The target was a Streptomyces protein annotated as an acetyltransferase, and the sequence used may represent a single domain of it. Its binding site lay mainly across a set of strands, with adjoining loops, where charged side chains were interspersed with hydrophobic and aromatic ones. The binder was a nanobody of 121 residues. Nothing here was measured: every structure and every outcome was predicted by computation.

Target sequence: MRKSYAAVLTAVMGAVAVVASTTPSYAAANPASICGSGYSVIDSEKVSNSPAATSYLLWNGSSNCVVTIRAIAGKATLMHAKLRVQGGSWKGDENDYTSYAGPVRAAANGTCVMWGGGINEASYTSGWEHCG

Starting nanobody: QVQLVESGGGSVQAGGSLRLSCAASGYTSSIEMMAWFRQAPGKGDERVAVIFFDFESTNYADSVKGRFTISQDNAKNTVYLQMNSLKPEDTALYYCASRDVSSPSKTKSNWGQGTQVTVSS

Co-folded model of the target and the binder:
């Protein structure tokens, strides 16, 4: 069942005596746009249902990028995105954000990555993946 | 079982300092982050400080920036909250939380019972 808060693009409704849910005039953040030209989503994990947020792993042919994005922008709250290439240390971005955390980028040197993200007390961390 | 035990609370006059400790035990997996929350009388919970261990990131509530510092002792699985320039509005029950990771998985949150801080005028 779809959650009733899902549509960011719901227009301001001028219905009689009822104000429908309004959304900002700008669309929800797009993972490929945040990571930059050439990046495509290769994996994702929904990290929270309330507030709804998803972490995305992207690849551009030489580097991975991680972003964590809220379905609906809101009051700034703790969010993070993180990425670790095998043999290296974690890289991450953490702060109080209204819409997304990241991008976090790292060149993949032909080895596996761990990745993840979170919002408030909810988070996800992958195993070693995408070893290619 | 993961257990979090706070200590270091007490009474202090405005302008004073206190250092809270949160000792974590019973972990069988990595701790991802630890945080300090406070609950003042008649108010909701406020996250005052957080430390992410994976990439050494800290974050603070605006109300405490510049006065409070979160830090860790890796050898003892302990997180500290140094509270300087204390104000009466800092009076609250302070409690810590942790989040551990069994990769790959969603995380599990753990909570302490709290330690009282009272700041008098």
């Amino acid at each position: 069942m779809r959650k009733s808060y899902a549509a960011v693009l719901t227009a301001v409704m001028g219905a009689v005596a009822v104000v429908a849910s309004t959304t900002p005039s700008y669309a929800a953040a797009n993972p490929a746009s945040i990571c930059g030209s050439g990046y495509s989503v290769i994996d994702s994990e929904k990290v929270s249902n309330s507030p709804a947020a998803t972490s995305y792993l992207l690849w551009n042919g030489s580097s991975n990028c991680v972003v964590t994005i809220r379905a609906i922008a809101g009051k700034a709250t703790l969010m993070h995105a993180k990425l670790r290439v095998q043999g290296g240390s974690w890289k991450g971005d953490e702060n109080d954000y209204t819409s997304y955390a990241g991008p976090v980028r790292a060149a993949a040197n032909g080895t596996c990555v761990m990745w993840g993200g979170g919002i408030n007390e909810a988070s996800y961390t992958s195993g070693w993946e995408h070893c290619g | 079982q993961v257990q979090l035990v706070e200590s270091g609370g007490g009474s202090v006059q405005a302008g004073g300092s206190l250092r809270l400790s949160c000792a974590a035990s019973g972990y069988t997996s990595s701790i991802e982050m630890m945080a300090w929350f406070r609950q003042a009388p008649g108010k909701g919970d406020e996250r005052v400080a957080v430390i992410f261990f994976d990439f050494e990131s800290t974050n603070y509530a605006d109300s405490v920036k510049g006065r409070f510092t979160i830090s860790q002792d890796n050898a003892k699985n302990t997180v500290y909250l140094q509270m300087n320039s204390l104000k009466p509005e800092d009076t609250a029950l302070y409690y810590c939380a942790s989040r551990d990771v069994s990769s790959p998985s969603k995380t599990k949150s753990n909570w302490g019972q709290g330690t009282q801080v009272t700041v008098s005028s």

Residues are numbered sequentially along each chain, not by an antibody scheme. In the starting model, Glu32 of the binder's first recognition loop, CDR1, and Asp54 of CDR2 formed salt bridges with target Lys82. Binder Phe52 and Phe55 covered a surface that included target Leu78, His80, Trp90 and Glu94, while CDR3 ran alongside the strand bearing target Ser123. Each step below made one or more swaps in the parent, the best design up to that point.

The first step changed binder Met33 to Arg in CDR1 and Thr107 to Ser in CDR3. By the model, the result was far more likely to bind than the starting design. Met33 had made no consistent contact, whereas the arginine, long and rich in hydrogen-bond donors, reached the backbone of target Asn120 and Glu121. Ser107 still hydrogen-bonded to target Ser123 but lacked the threonine's bonds to that residue's backbone. Elsewhere, binder Arg47 moved its salt bridge from target Asp96 to Glu121. The new backbone contacts were a plausible source of the gain, but neither swap was tested alone. Both were carried forward.

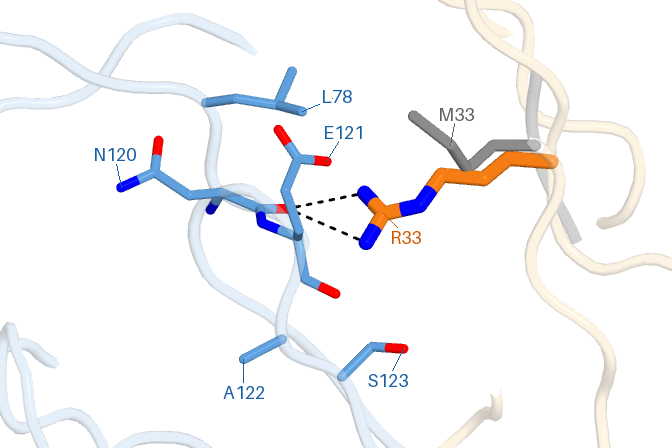
Binder Met33 to Arg is shown with the old side chain in gray, the new one in orange, and target Leu78 and Asn120 through Ser123 in blue. The close-ups each come from a single predicted structure, whose polar contacts are dashed; a bond that most other predictions lack is treated as absent in the text.

Next, binder Asp54 to Glu lengthened an acidic side chain in CDR2. This made predicted binding far less likely, and the parent was kept. The glutamate still paired with target Lys82 and rested against Trp90, so the local contacts offered little explanation. Farther away, binder Asn59 exchanged its hydrogen bonds to target Glu94 and Asp96 for bonding to Asn95. The extra methylene may have shifted the loop even though the charge was conserved.

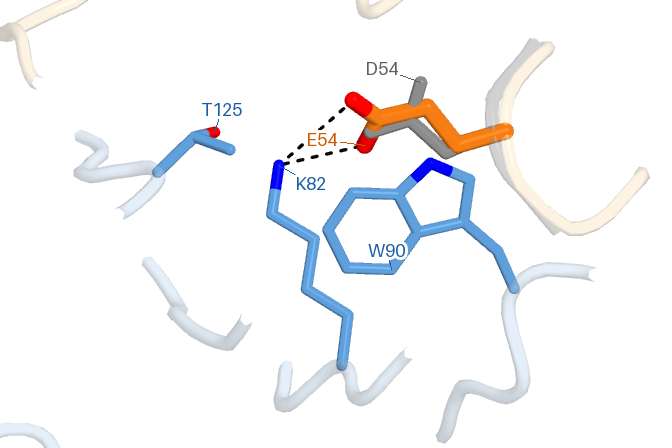
Binder Asp54 to Glu is shown beside target Lys82, Trp90 and Thr125.

Binder Asp54 to Gly removed that side chain altogether. The model judged the variant much less likely to bind than the parent, and it was discarded. It could not be placed reliably on the target, so no new contacts could be read. Glycine has no carboxylate to offer target Lys82 and little surface for Trp90, and its flexibility may also have loosened CDR2.

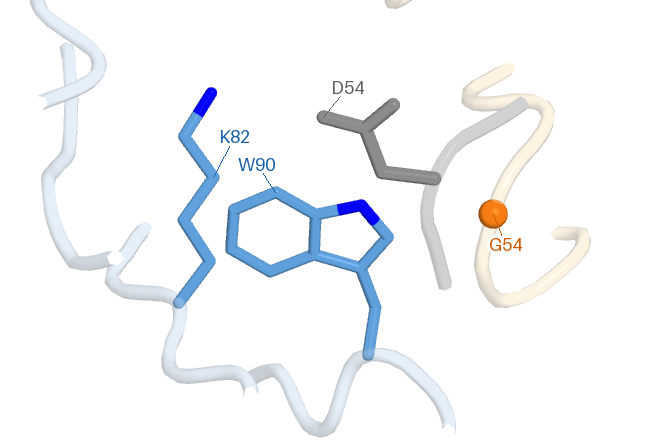
Binder Asp54 to Gly appears with target Lys82 and Trp90.

In CDR3, binder Pro104 to Phe was combined with Ser107 to Ala. Binding became far less likely in the model, so neither swap was retained. The phenylalanine touched target Gly127 as well as the proline's partner, Ser126. Alanine, having no hydroxyl, bonded to target Ser123 from backbone to backbone. Meanwhile, binder Val50 and Phe52 lost their packing against target Leu78. A local gain in contact may thus have come at the expense of CDR2, although the two swaps could not be judged separately.

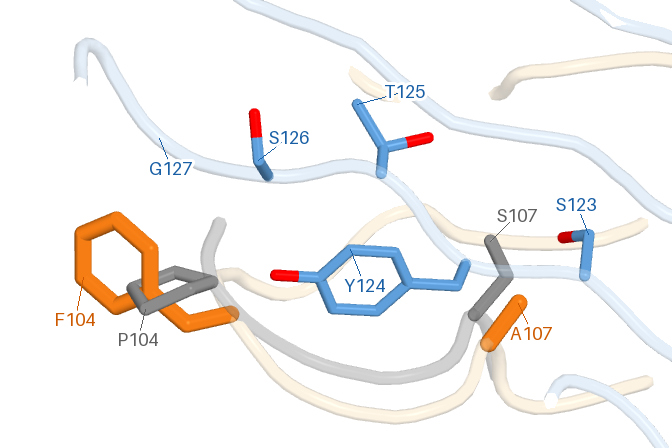
Binder Pro104 to Phe and Ser107 to Ala are drawn along target Ser123 through Gly127.

The following step paired binder Arg33 to His in CDR1 with Phe52 to Lys in CDR2. This design was predicted to be far less likely to bind and was set aside. Its position on the target was uncertain, leaving only the parent's contacts as a guide. Histidine may have been too short to reach the backbone of target Asn120 and Glu121. Lysine put a flexible, charged chain where an aromatic ring had lain against target Leu78, His80 and Glu94. Either swap could have been responsible.

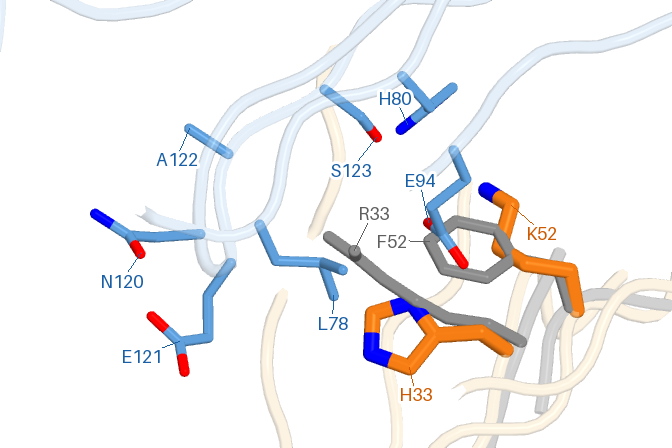
Binder Phe52 to Lys and Arg33 to His are shown with target Leu78, His80, Glu94 and Asn120 through Ser123.

Binder Glu32 to Asn, in CDR1, was then tried alone. Modelled binding was much less likely, and the parent stood. Glu32 had formed a salt bridge with target Lys82 and a hydrogen bond with Ser123. The variant gave no dependable bound structure, but a shorter, neutral amide cannot form the salt bridge and probably could not span the same partners.

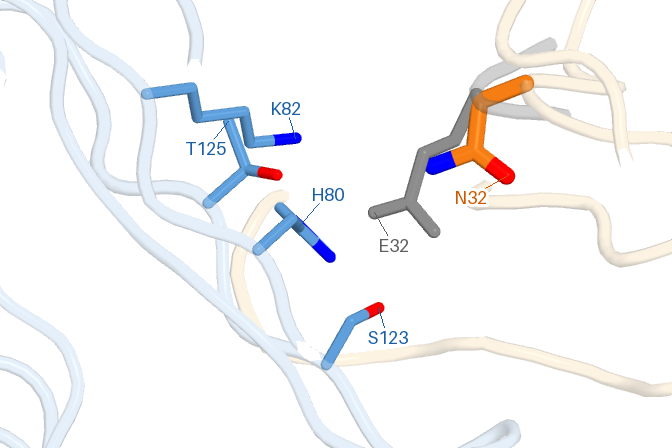
Binder Glu32 to Asn is seen among target His80, Lys82, Ser123 and Thr125.

Another CDR3 step changed binder Pro104 to Ser. By the model, it was about as likely to bind as the parent, which remained in place. The proline's packing on target Ser126 disappeared, as did the hydrogen bond from binder Ser103 to that residue's backbone. Losing these without evident cost suggested that this stretch of the loop contributed little. A visible contact need not be an important one.

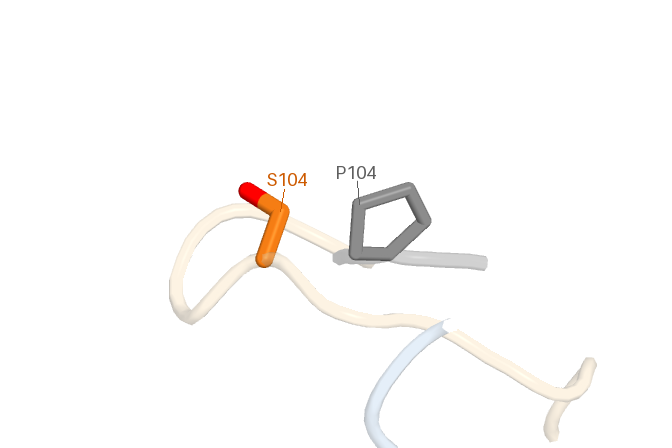
Binder Pro104 to Ser is shown with the old binder laid onto the new pose and no target residue near enough to draw.

Binder Asp54 to Phe placed an aromatic ring in CDR2. The prediction was a design far less likely to bind, and the swap was dropped. The ring lay against target Trp90, but the salt bridge to Lys82 was gone, and binder Phe52 lost contact with target Leu78. Taken with the glutamate and glycine results, this suggested that position 54 needed both the charge and the short reach of aspartate.

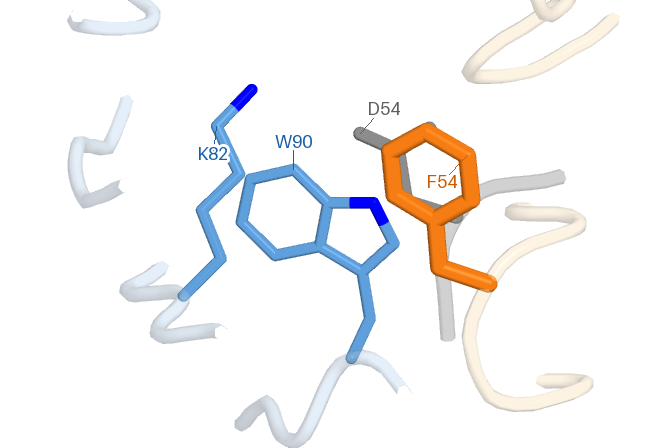
Binder Asp54 to Phe is drawn next to target Lys82 and Trp90.

Binder Arg99 to Lys exchanged one basic residue for another in CDR3. The model found this variant more likely to bind, and it became the parent. Arginine had hydrogen-bonded to target Ser123 and to the backbone of Glu121. Lysine kept the backbone bond, gave up Ser123 and packed against Glu121, while binder Phe37 lost its own contact there. The slimmer side chain may have fitted better beside the acidic residue, though the contacts did not clearly account for the gain.

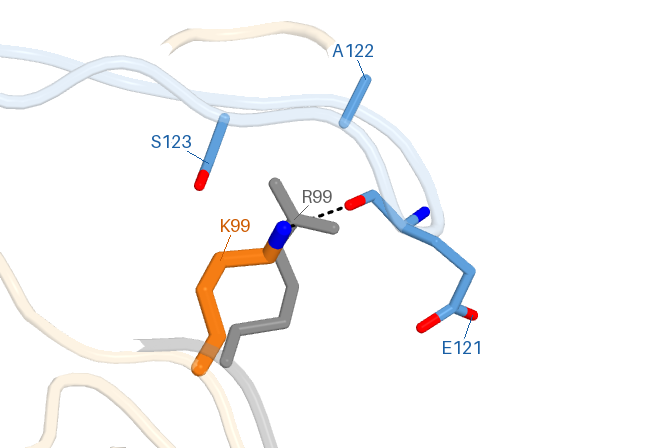
Binder Arg99 to Lys appears beside target Glu121, Ala122 and Ser123.

In CDR1, binder Ser29 to Asp came next. It left the design much less likely to bind in the prediction and was not kept. Neither residue made a persistent contact with the target, so the interface contacts did not explain the result. An effect of the added charge or of altered loop shape was possible but unproven.

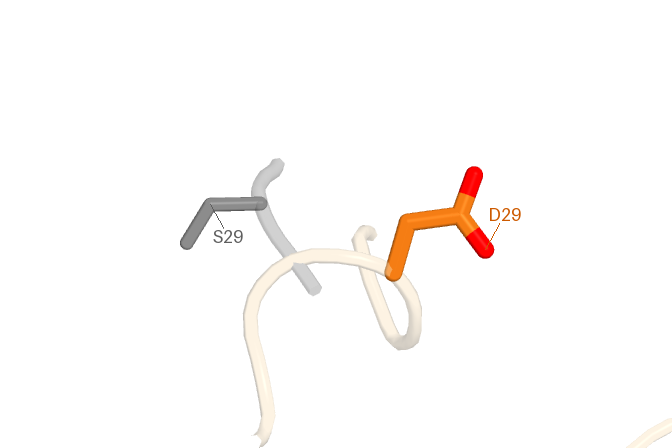
Binder Ser29 to Asp is shown with the old binder superimposed on the new pose and no target residue within drawing range.

Binder Lys108 to Leu replaced a charged CDR3 side chain with a hydrophobic one. Predicted binding became more likely, and the swap was carried forward. Lysine had had no regular partner, whereas leucine packed against target Glu121, and binder Phe37 regained its contact with the same residue. Binder Arg33 lost a salt bridge to Glu121 but gained a hydrogen bond to target Ser123, and binder Lys99 moved from the backbone of Glu121 to that of Ser123. Glutamate has a nonpolar stem beneath its charged tip, and covering that stem may have been the benefit.

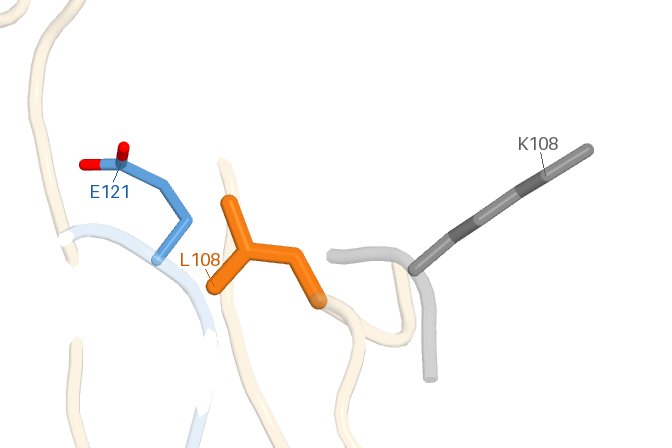
Binder Lys108 to Leu is shown with target Glu121.

From this parent, binder Val101 to Ile and Leu108 to Gln were introduced together in CDR3. The pair was less likely to bind, by the model, and was rejected. Isoleucine lay against target Thr125 as valine had, but glutamine did not maintain the leucine's contact with target Glu121. Binder Lys106 also lost its backbone pairing with target Ser123. The result fitted a preference for a nonpolar residue at position 108, although a cost from the bulkier isoleucine could not be excluded.

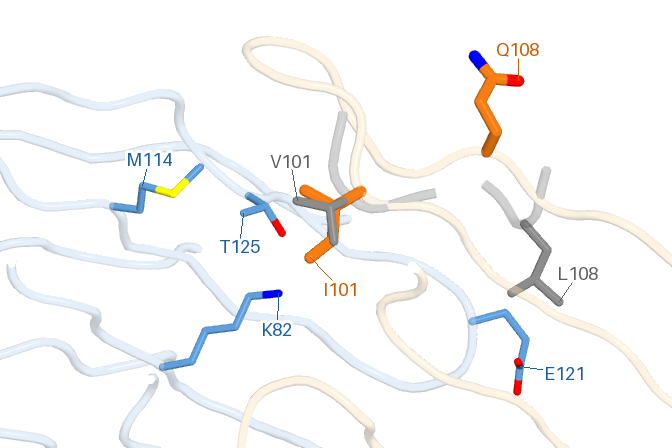
Binder Val101 to Ile and Leu108 to Gln are drawn with target Lys82, Met114, Glu121 and Thr125.

Back in CDR2, binder Asn59 was changed to Glu. The model rated binding far less likely, leaving the parent unchanged. Asn59 had packed against target Leu78 and Glu94 and hydrogen-bonded to Glu94 and Asp96. No trustworthy arrangement emerged for the variant, but repulsion was a reasonable inference: an amide can donate hydrogen bonds to these acids, whereas a carboxylate brings a like charge.

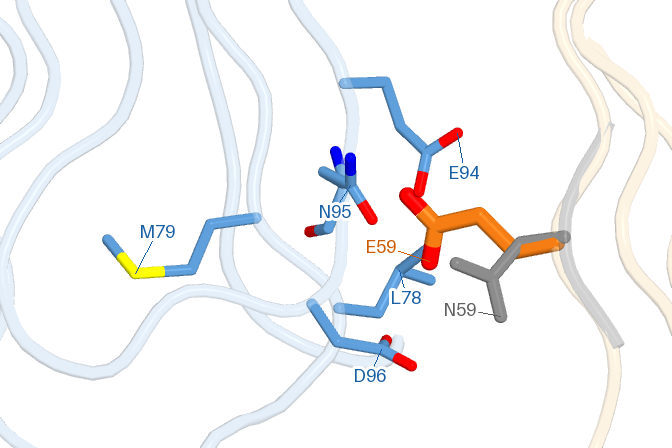
Binder Asn59 to Glu is shown with the variant laid onto the earlier design's pose, near target Leu78, Glu94, Asn95 and Asp96.

A further CDR2 step joined binder Asp54 to Phe with Asn59 to His. Together they gave a design computed to be far less likely to bind, and neither was adopted. Phe54 again touched target Trp90 without the salt bridge to Lys82. His59 preserved packing on target Leu78 and Glu94 but not the asparagine's hydrogen bonds. Because Asp54 to Phe had already fared badly alone in an earlier parent, the histidine's own effect remained unclear.

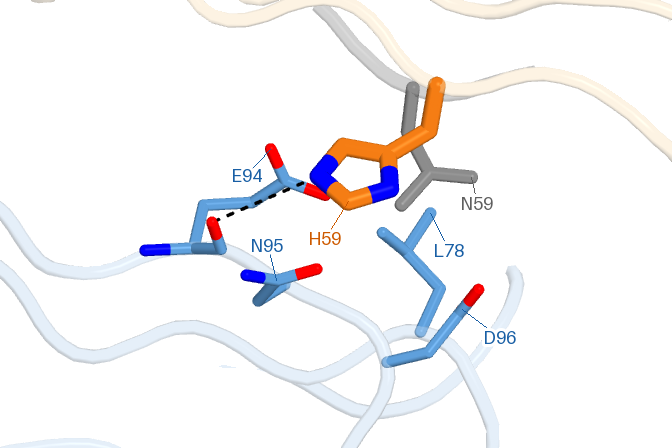
Binder Asn59 to His appears with target Leu78, Glu94, Asn95 and Asp96.

Binder Glu32 to Ser in CDR1 was combined with Ser57 to Asn in CDR2. Compared with the parent, this variant was much less likely to bind in the model, and it was not kept. Its bound orientation was unresolved. Serine at position 32 removed the charge facing target Lys82, as asparagine had earlier, while the larger residue at 57 may have disturbed the hydrogen bond to target Glu94. Their contributions could not be separated.

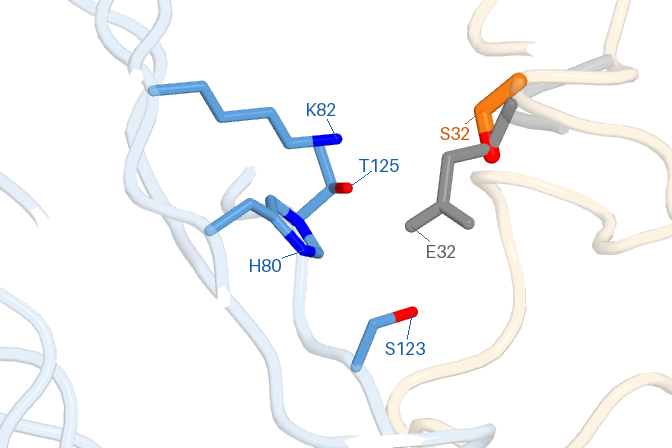
Binder Glu32 to Ser is shown with the variant laid onto the earlier design's pose, beside target His80, Lys82, Ser123 and Thr125.

The best design overall carried Met33 to Arg, Arg99 to Lys, Thr107 to Ser and Lys108 to Leu. By the model, it was far more likely to bind than the starting nanobody, and its interface was predicted with confidence.

Final nanobody: QVQLVESGGGSVQAGGSLRLSCAASGYTSSIERMAWFRQAPGKGDERVAVIFFDFESTNYADSVKGRFTISQDNAKNTVYLQMNSLKPEDTALYYCASKDVSSPSKSLSNWGQGTQVTVSS

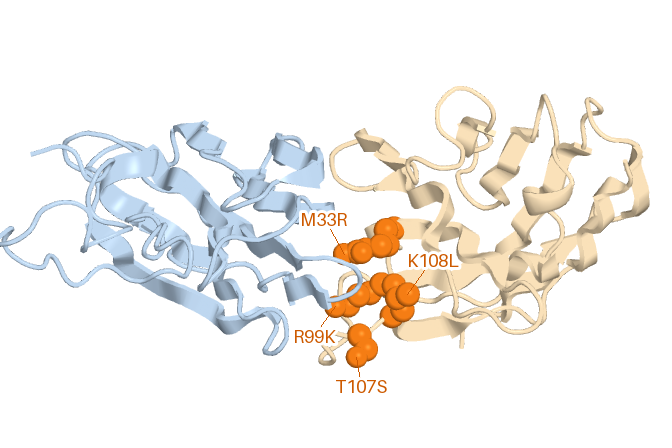
The whole final complex is shown with the target in pale blue, the binder in pale orange and the side chains that differ from the start as orange spheres.

Against this target, the predictions favored acids of suitable length around target Lys82, with glutamate at binder position 32 and aspartate at 54. Beside them, the best design kept aromatic rings at binder positions 52 and 55 over target Leu78, His80 and Trp90, and small, neutral hydrogen-bond donors at 57 and 59 facing the acidic patch of target Glu94 and Asp96. Along target Asn120 through Ser123, the favored binder residues were lysine at 99, nonpolar leucine at 108, and arginine at 33 in company with serine at 107. Binder position 104 tolerated serine. The predictions argued against removing either acid near target Lys82, lengthening the one at binder position 54, or adding an acid at 29 or 59.